# Tuning a minibinder for the bacterial antitermination protein NusB

The target, NusB: MSQKYHFQAVIESAGGGGAFVIIPFDVEKVFGQKRVKIRATIDGEPYRGTLVRMGTPHHMLLVLKEIREKIGKSFGDEVTIEFEEDLETRQVVIPADLQQAFKAAPAAQAFFNRLSYSHQREYVNWIAEAKREQTRQSRIQRTIEMLIQGKSEH

The starting minibinder: MDYEFLEELSESFRKQVEEKVKLFKYFYKKGKIPFKEILEDMEFILEDSEVDTGDELEEYVEEVLSEPDQ

All structures and outcomes here come from a prediction model rather than measurement, so real binding may differ.

## Y26->H + S49->N

Binder Y26, on the second helix, rests against target A14, while loop residue S49 grazes target R90. The modelled interaction is essentially unchanged, so the starting design remains our reference, the best design so far.

H26 keeps the A14 contact and adds a hydrogen bond to its backbone, and N49 bonds to the backbone of target S118. Histidine's flat ring seems an adequate substitute for tyrosine's.

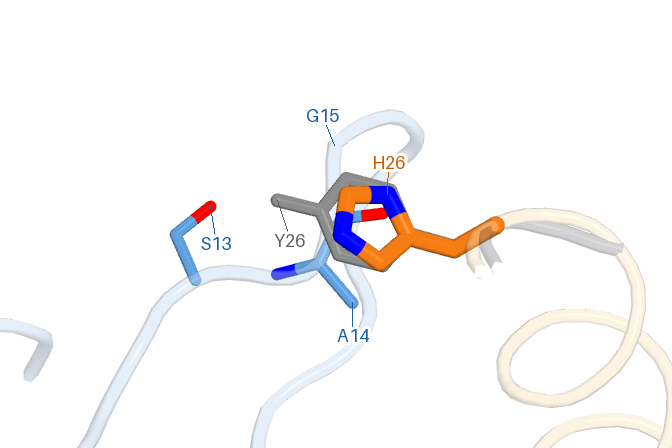
Y26->H beside target S13, A14 and G15, with the old side chain in gray, the new one in orange and the target residues in blue. Here and below, any dashes link polar atoms that lie close in one sampled model; the description keeps to bonds found in a majority of the models.

## E19->F + K20->M + L23->V + D41->Y

Binder E19 and K20 hydrogen-bond to the target backbone at K65 and T50, respectively. L23 lies against target F20 and M54, and D41 forms a salt bridge with target R35. The calculation strongly disfavors this mutant.

F19, M20 and V23 all touch target L62, and Y41 lies against R35 and V52. Extra hydrophobic surface probably cannot repay the lost polar bonds and leucine contacts, though no single mutation can be blamed.

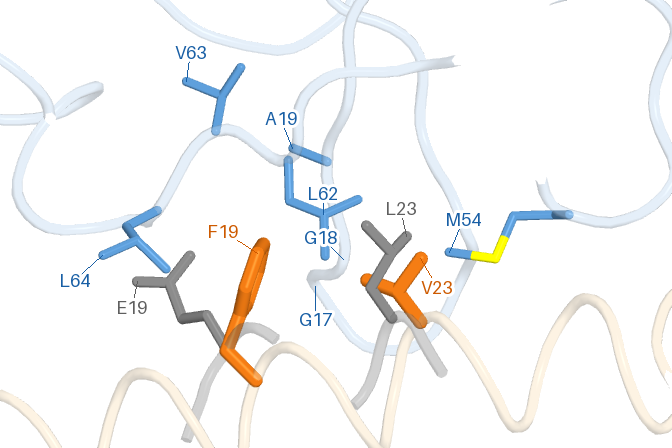
E19->F and L23->V near target G18, A19, M54, L62 and L64.

## F24->S + D41->N + D48->P + E62->R

Binder F24 covers target V52 and M54, D41 and D48 pair with target R35 and K37, and E62 makes no lasting contact. The modelled interaction holds level.

N41 hydrogen-bonds to R35 and the backbone of target R53, P48 still touches K37, and S24 only brushes M54. Neither salt bridge looks essential, although the asparagine's bonds may be masking losses.

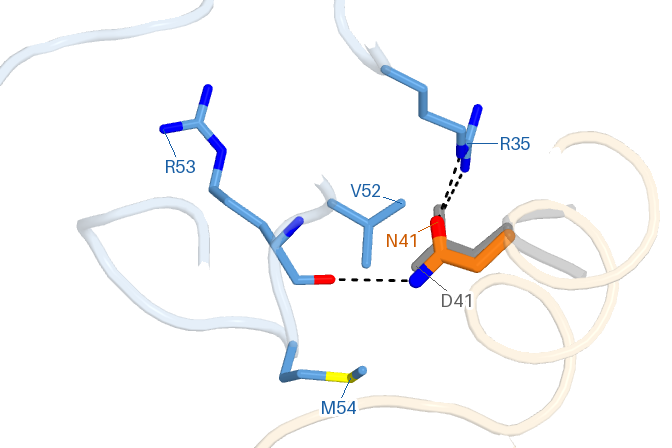
D41->N among target R35, V52, R53 and M54.

## F27->W + E43->H

Binder F27 sits in a largely hydrophobic patch formed by target F20, M54, T56 and M60, while E43 has no regular partner. The calculation favors neither mutant nor reference.

W27 touches the same residues, and H43 stays unengaged. The patch apparently accommodates a larger aromatic ring without rewarding it.

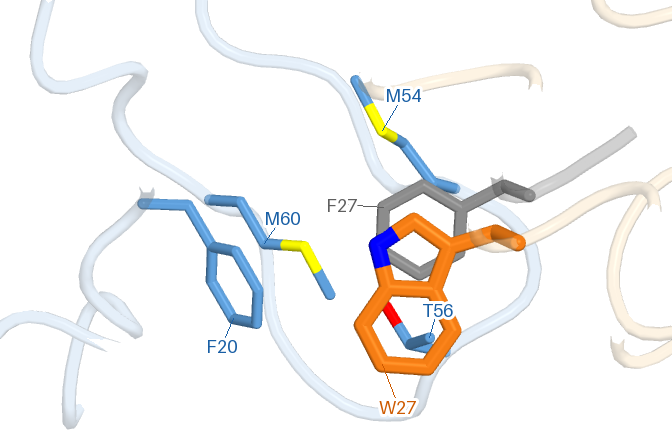
F27->W against target F20, M54, T56 and M60.

## Y26->G + E40->D

Binder Y26 leans on target A14, and E40, on the third helix, forms a salt bridge with target R35. With both shortened, the modelled interaction gets much weaker.

G26 and D40 hardly reach those partners. Glycine removes the ring and tends to destabilize helices, which may explain the drop, but the shorter acid could contribute too.

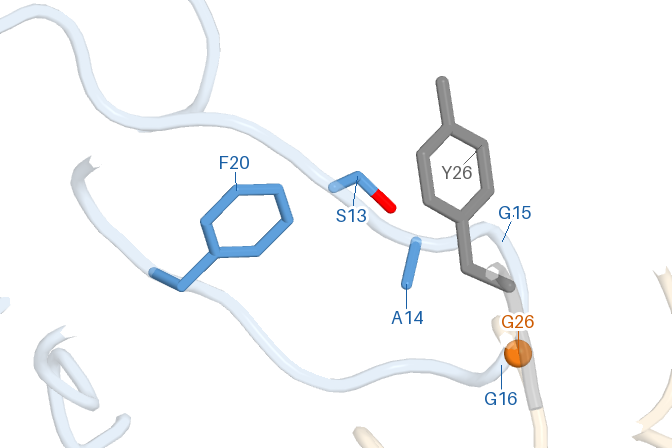
Y26->G near target A14, G15, G16 and F20.

## Q16->F + F27->R

Binder Q16 hydrogen-bonds to target Y47 and the backbone of R48, while F27 occupies the hydrophobic patch. This pair is heavily disfavored by the calculation.

The model cannot place the binder reliably, so there are no new contacts to interpret. Plausibly, phenylalanine forfeits the glutamine's hydrogen bonds while arginine brings charge to a surface that suits a ring.

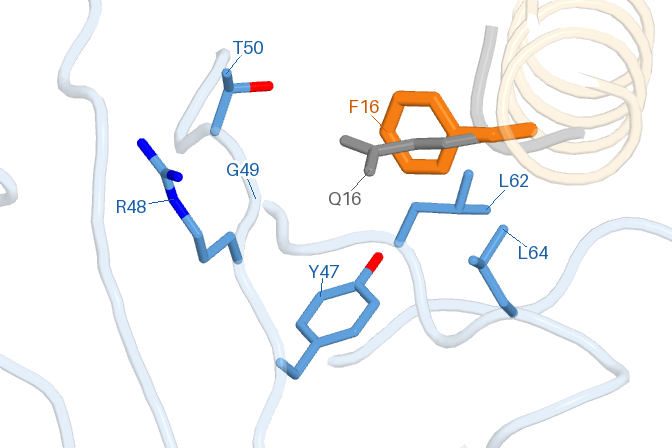
Q16->F with target Y47, R48, T50, L62 and L64.

## E19->M + F24->I + Y26->T + D41->V

Binder E19 lies along target L62 and L64, F24 meets V52 and M54, Y26 touches A14, and D41 pairs with R35. The modelled interaction becomes far weaker.

No dependable binding arrangement emerges. Isoleucine, threonine and valine all branch close to the backbone, which suits helices poorly, so strain in the binder may compound the loss of polar bonds.

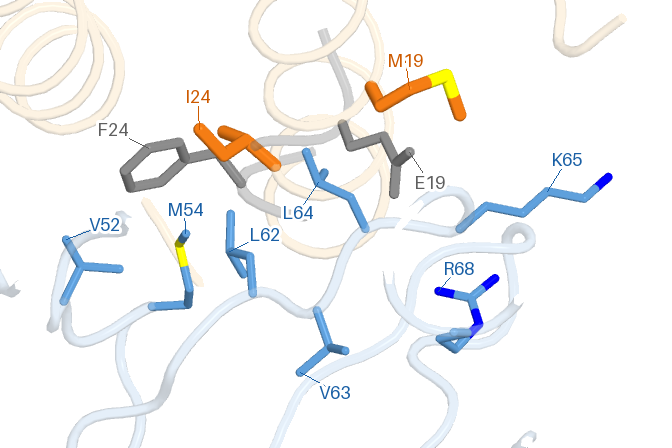
E19->M and F24->I with target V52, M54, L62, L64 and K65.

## K15->L + D48->Q

Binder K15 has no steady partner, whereas loop residue D48 forms a salt bridge with target K37 and a backbone hydrogen bond to target R90. The calculation disfavors the mutant by a wide margin.

Q48 touches K37 and bonds to the backbone of target G49, while binder Q16 loses its bonds to target Y47 and R48. Since proline was tolerated at 48, lost charge alone is an unlikely cause. The rearranged contacts or L15 may be responsible.

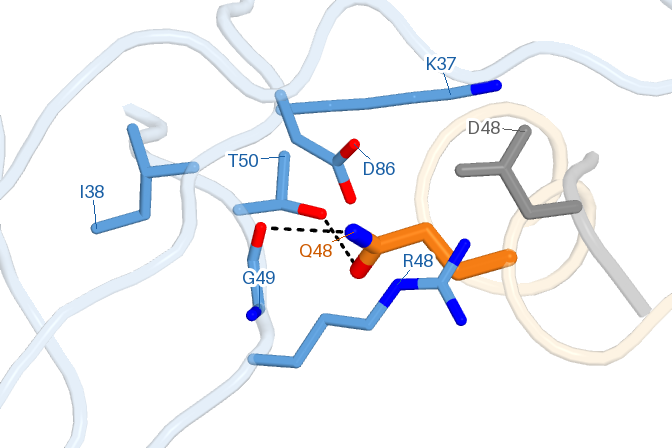
D48->Q near target K37, R48, G49 and T50.

## K20->V + Y26->L

Binder K20 stretches across target M54 and L62 and bonds to the T50 backbone, and Y26 contacts target A14. Here the modelled interaction weakens sharply.

L26 still meets A14, but V20 scarcely reaches M54 or L62, and binder Q16 again loses its hydrogen bonds. Valine is probably too short for this site, and leucine may be a poor replacement for a flat ring.

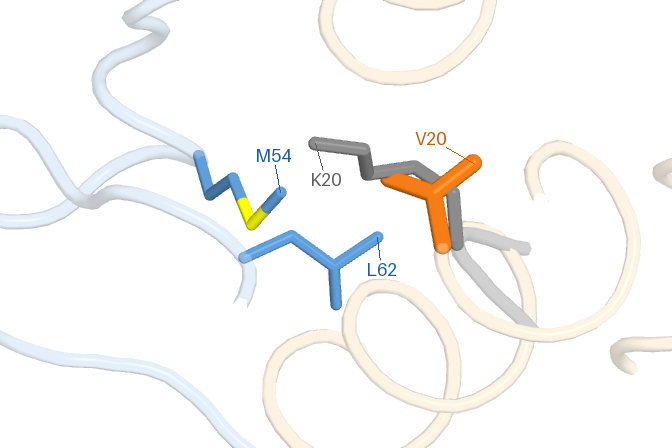
K20->V beside target M54 and L62.

## K15->R + F24->W + K32->R + E40->S

On the binder, K15 is free, F24 covers target V52 and M54, K32 touches target G55, and E40 pairs with target R35. The mutant is disfavored by the calculation.

R15 gains a salt bridge to target E66, but W24 retains only M54, and R32 and S40 make just glancing contacts. Binder K20 also slips off target M54 and L62, perhaps displaced by the bulky tryptophan one helical turn away.

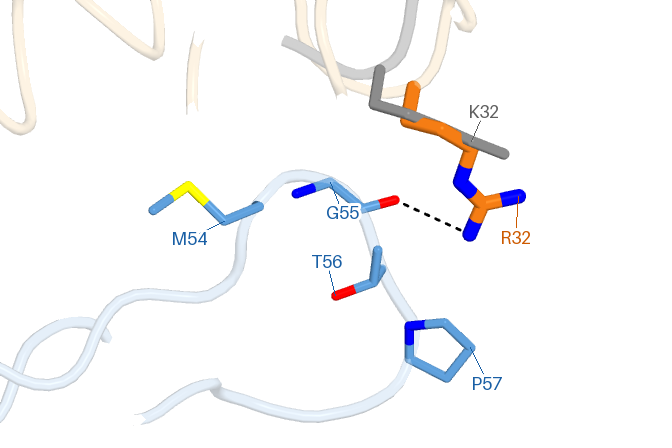
K32->R alongside target M54, G55, T56 and P57.

## E18->I + E19->Q + K20->F + D41->N

Binder E18 makes no lasting contact, E19 and K20 both touch target L62 and bond to the target backbone, and D41 pairs with target R35. The modelled interaction gets stronger, and all four mutations pass into a new reference.

Binder F20 settles against target T50 and L62, Q19 bonds to the backbone of target G17, and I18 stays free. N41 bonds to R35 and the R53 backbone. The ring may supply the packing that valine lacked, though its share cannot be separated from the others.

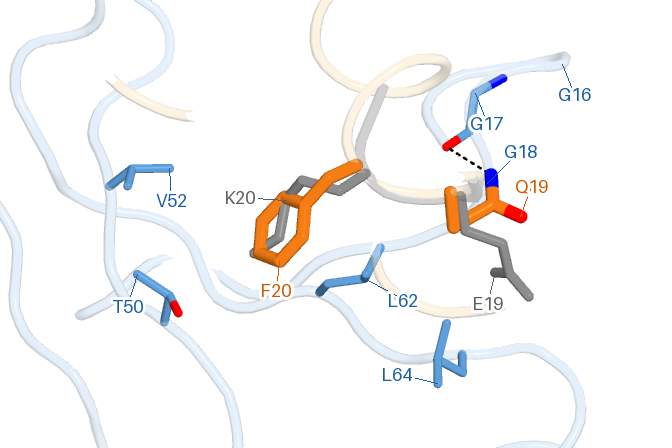
E19->Q and K20->F near target G17, T50, V52, L62 and L64.

## K22->E + E50->G

In this reference, binder K22 skims target G16 and G17, and loop residue E50 has no stable contact. The calculation finds little difference, so neither mutation is kept.

E22 does not engage the target, and G50 only brushes target R121. Both positions appear peripheral, which would explain their tolerance of such drastic changes.

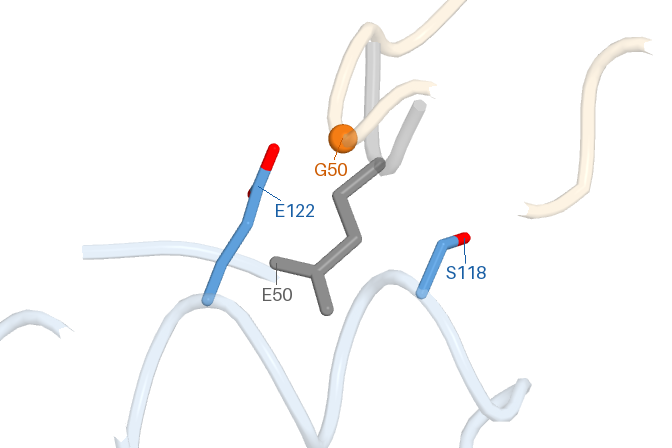
E50->G with target S118 and E122.

## Q19->E + F24->S

Binder Q19 touches target L62 and L64 and bonds to the G17 backbone, while F24 rests on target V52 and M54. The modelled interaction stays about as strong, and the reference stands.

E19 keeps both leucine contacts and bonds to the backbone of target K65 instead. S24 still touches M54, and binder F20 shifts onto V52 and M54, possibly covering for the missing ring.

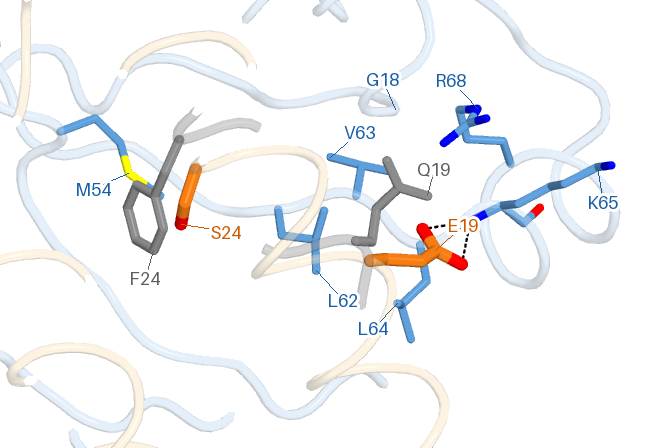
Q19->E and F24->S near target M54, L62, L64 and K65.

## F27->K + I45->L

Binder F27 nestles among target F20, M54, T56 and M60, and I45 contacts target T50. The result is a much weaker modelled interaction.

K27 holds on to M54 alone, and L45 makes only marginal contact. Both mutants with a positive charge at 27 fare badly, suggesting that the patch needs a hydrophobic partner, although each carries a second mutation.

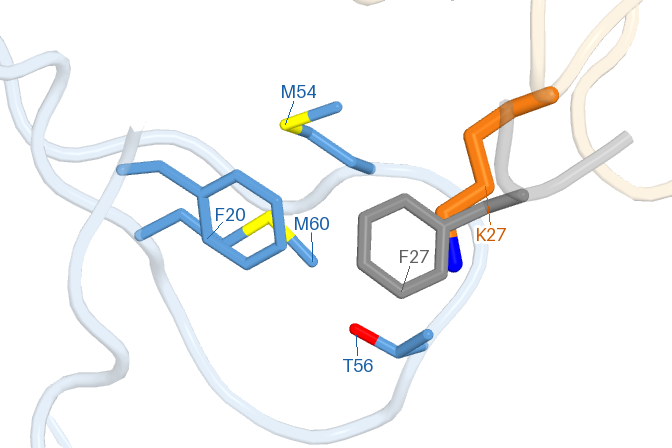
F27->K with target F20, M54, T56 and M60.

## S10->D + K22->R + E40->K + E50->R

Binder S10 and E50 lack steady contacts, K22 grazes target G16 and G17, and E40 forms its salt bridge with target R35. The calculation is indifferent, leaving the reference as it is.

K40 loses the bridge, and the other new residues find no consistent partner. With even a charge reversal tolerated, this bridge seems dispensable, perhaps because binder N41 also holds R35.

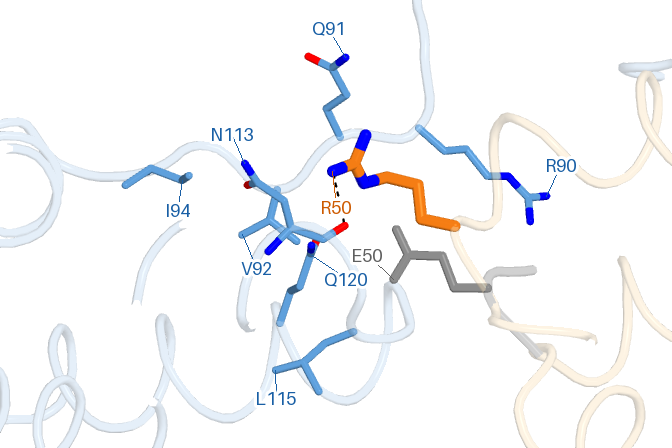
E50->R with target R90, Q91, L115 and Q120.

## F24->H + D69->L

Binder F24 lies on target V52 and M54, while D69, near the C-terminus, has no lasting contact. This mutant is favored by the calculation and becomes the reference.

H24 keeps the M54 contact, L69 reaches target G16, and binder Q16 regains its hydrogen bond to target Y47. The leucine may extend the interface, or the smaller ring may let the helix seat better.

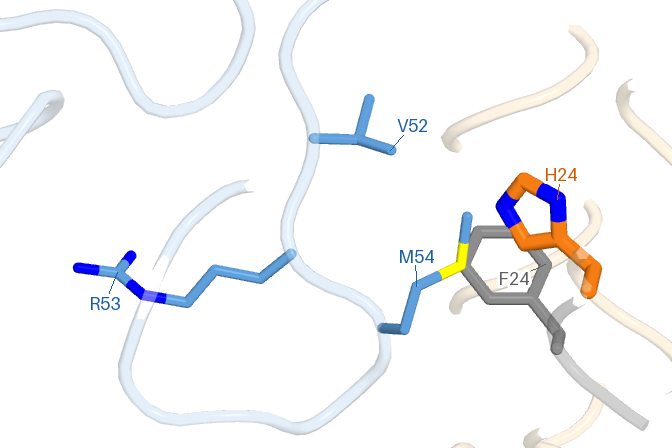
F24->H beside target V52, R53 and M54.

## H24->L + Y26->L

Binder H24 touches target M54, and Y26 touches target A14. With leucine at both positions, the modelled interaction gets weaker, so the reference is retained.

The leucines keep those partners, but the binder shifts, losing the hydrogen bond from Q16 to target Y47 and the contact between L69 and target G16. Side-chain shape may matter more here than hydrophobicity.

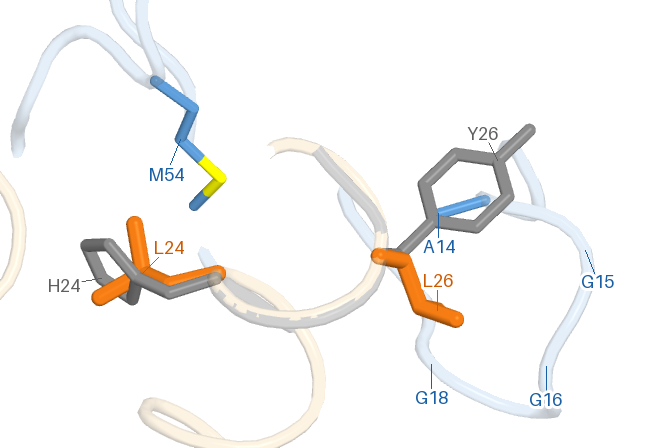
H24->L and Y26->L near target A14, G16, G18 and M54.

## The resulting design

The best design carries E18->I + E19->Q + K20->F + F24->H + D41->N + D69->L, and its modelled interaction is far stronger than that of the starting design.

Its sequence: MDYEFLEELSESFRKQVIQFVKLHKYFYKKGKIPFKEILENMEFILEDSEVDTGDELEEYVEEVLSEPLQ

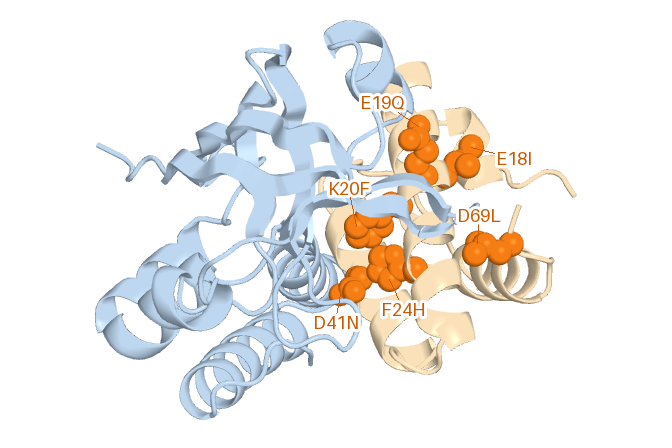
The whole final complex, with the target in pale blue, the binder in pale orange and the side chains that differ from the start as orange spheres.

## What NusB wants from a binder

The predictions favor a second helix that covers the target's hydrophobic surface at F20, V52, M54, M60 and L62. On the binder, that means phenylalanine at 20, leucine at 23 and phenylalanine or tryptophan at 27. Position 26 does best with a ring, tyrosine or histidine, against target A14. Position 24 accepts phenylalanine, histidine or serine, and leucine at 69 may add a useful edge contact.

Polar residues border this core. The calculation favors binder Q16 near target Y47 and R48, and glutamine or glutamate at 19, which can both lie along the target's leucines and bond to its backbone. On the third helix, binder N41 bonds to target R35 and R53, while F44, never mutated, covers target R35, V36, K37 and T50. The salt bridges from binder positions 40 and 48 appear negotiable.

Because every mutant combines changes, the warnings are inferences. The predictions argue against positive charge at binder position 27, losing the ring at 26, valine or methionine at 20, and replacing the polar side chains at 16, 19 or 41 with hydrophobic ones.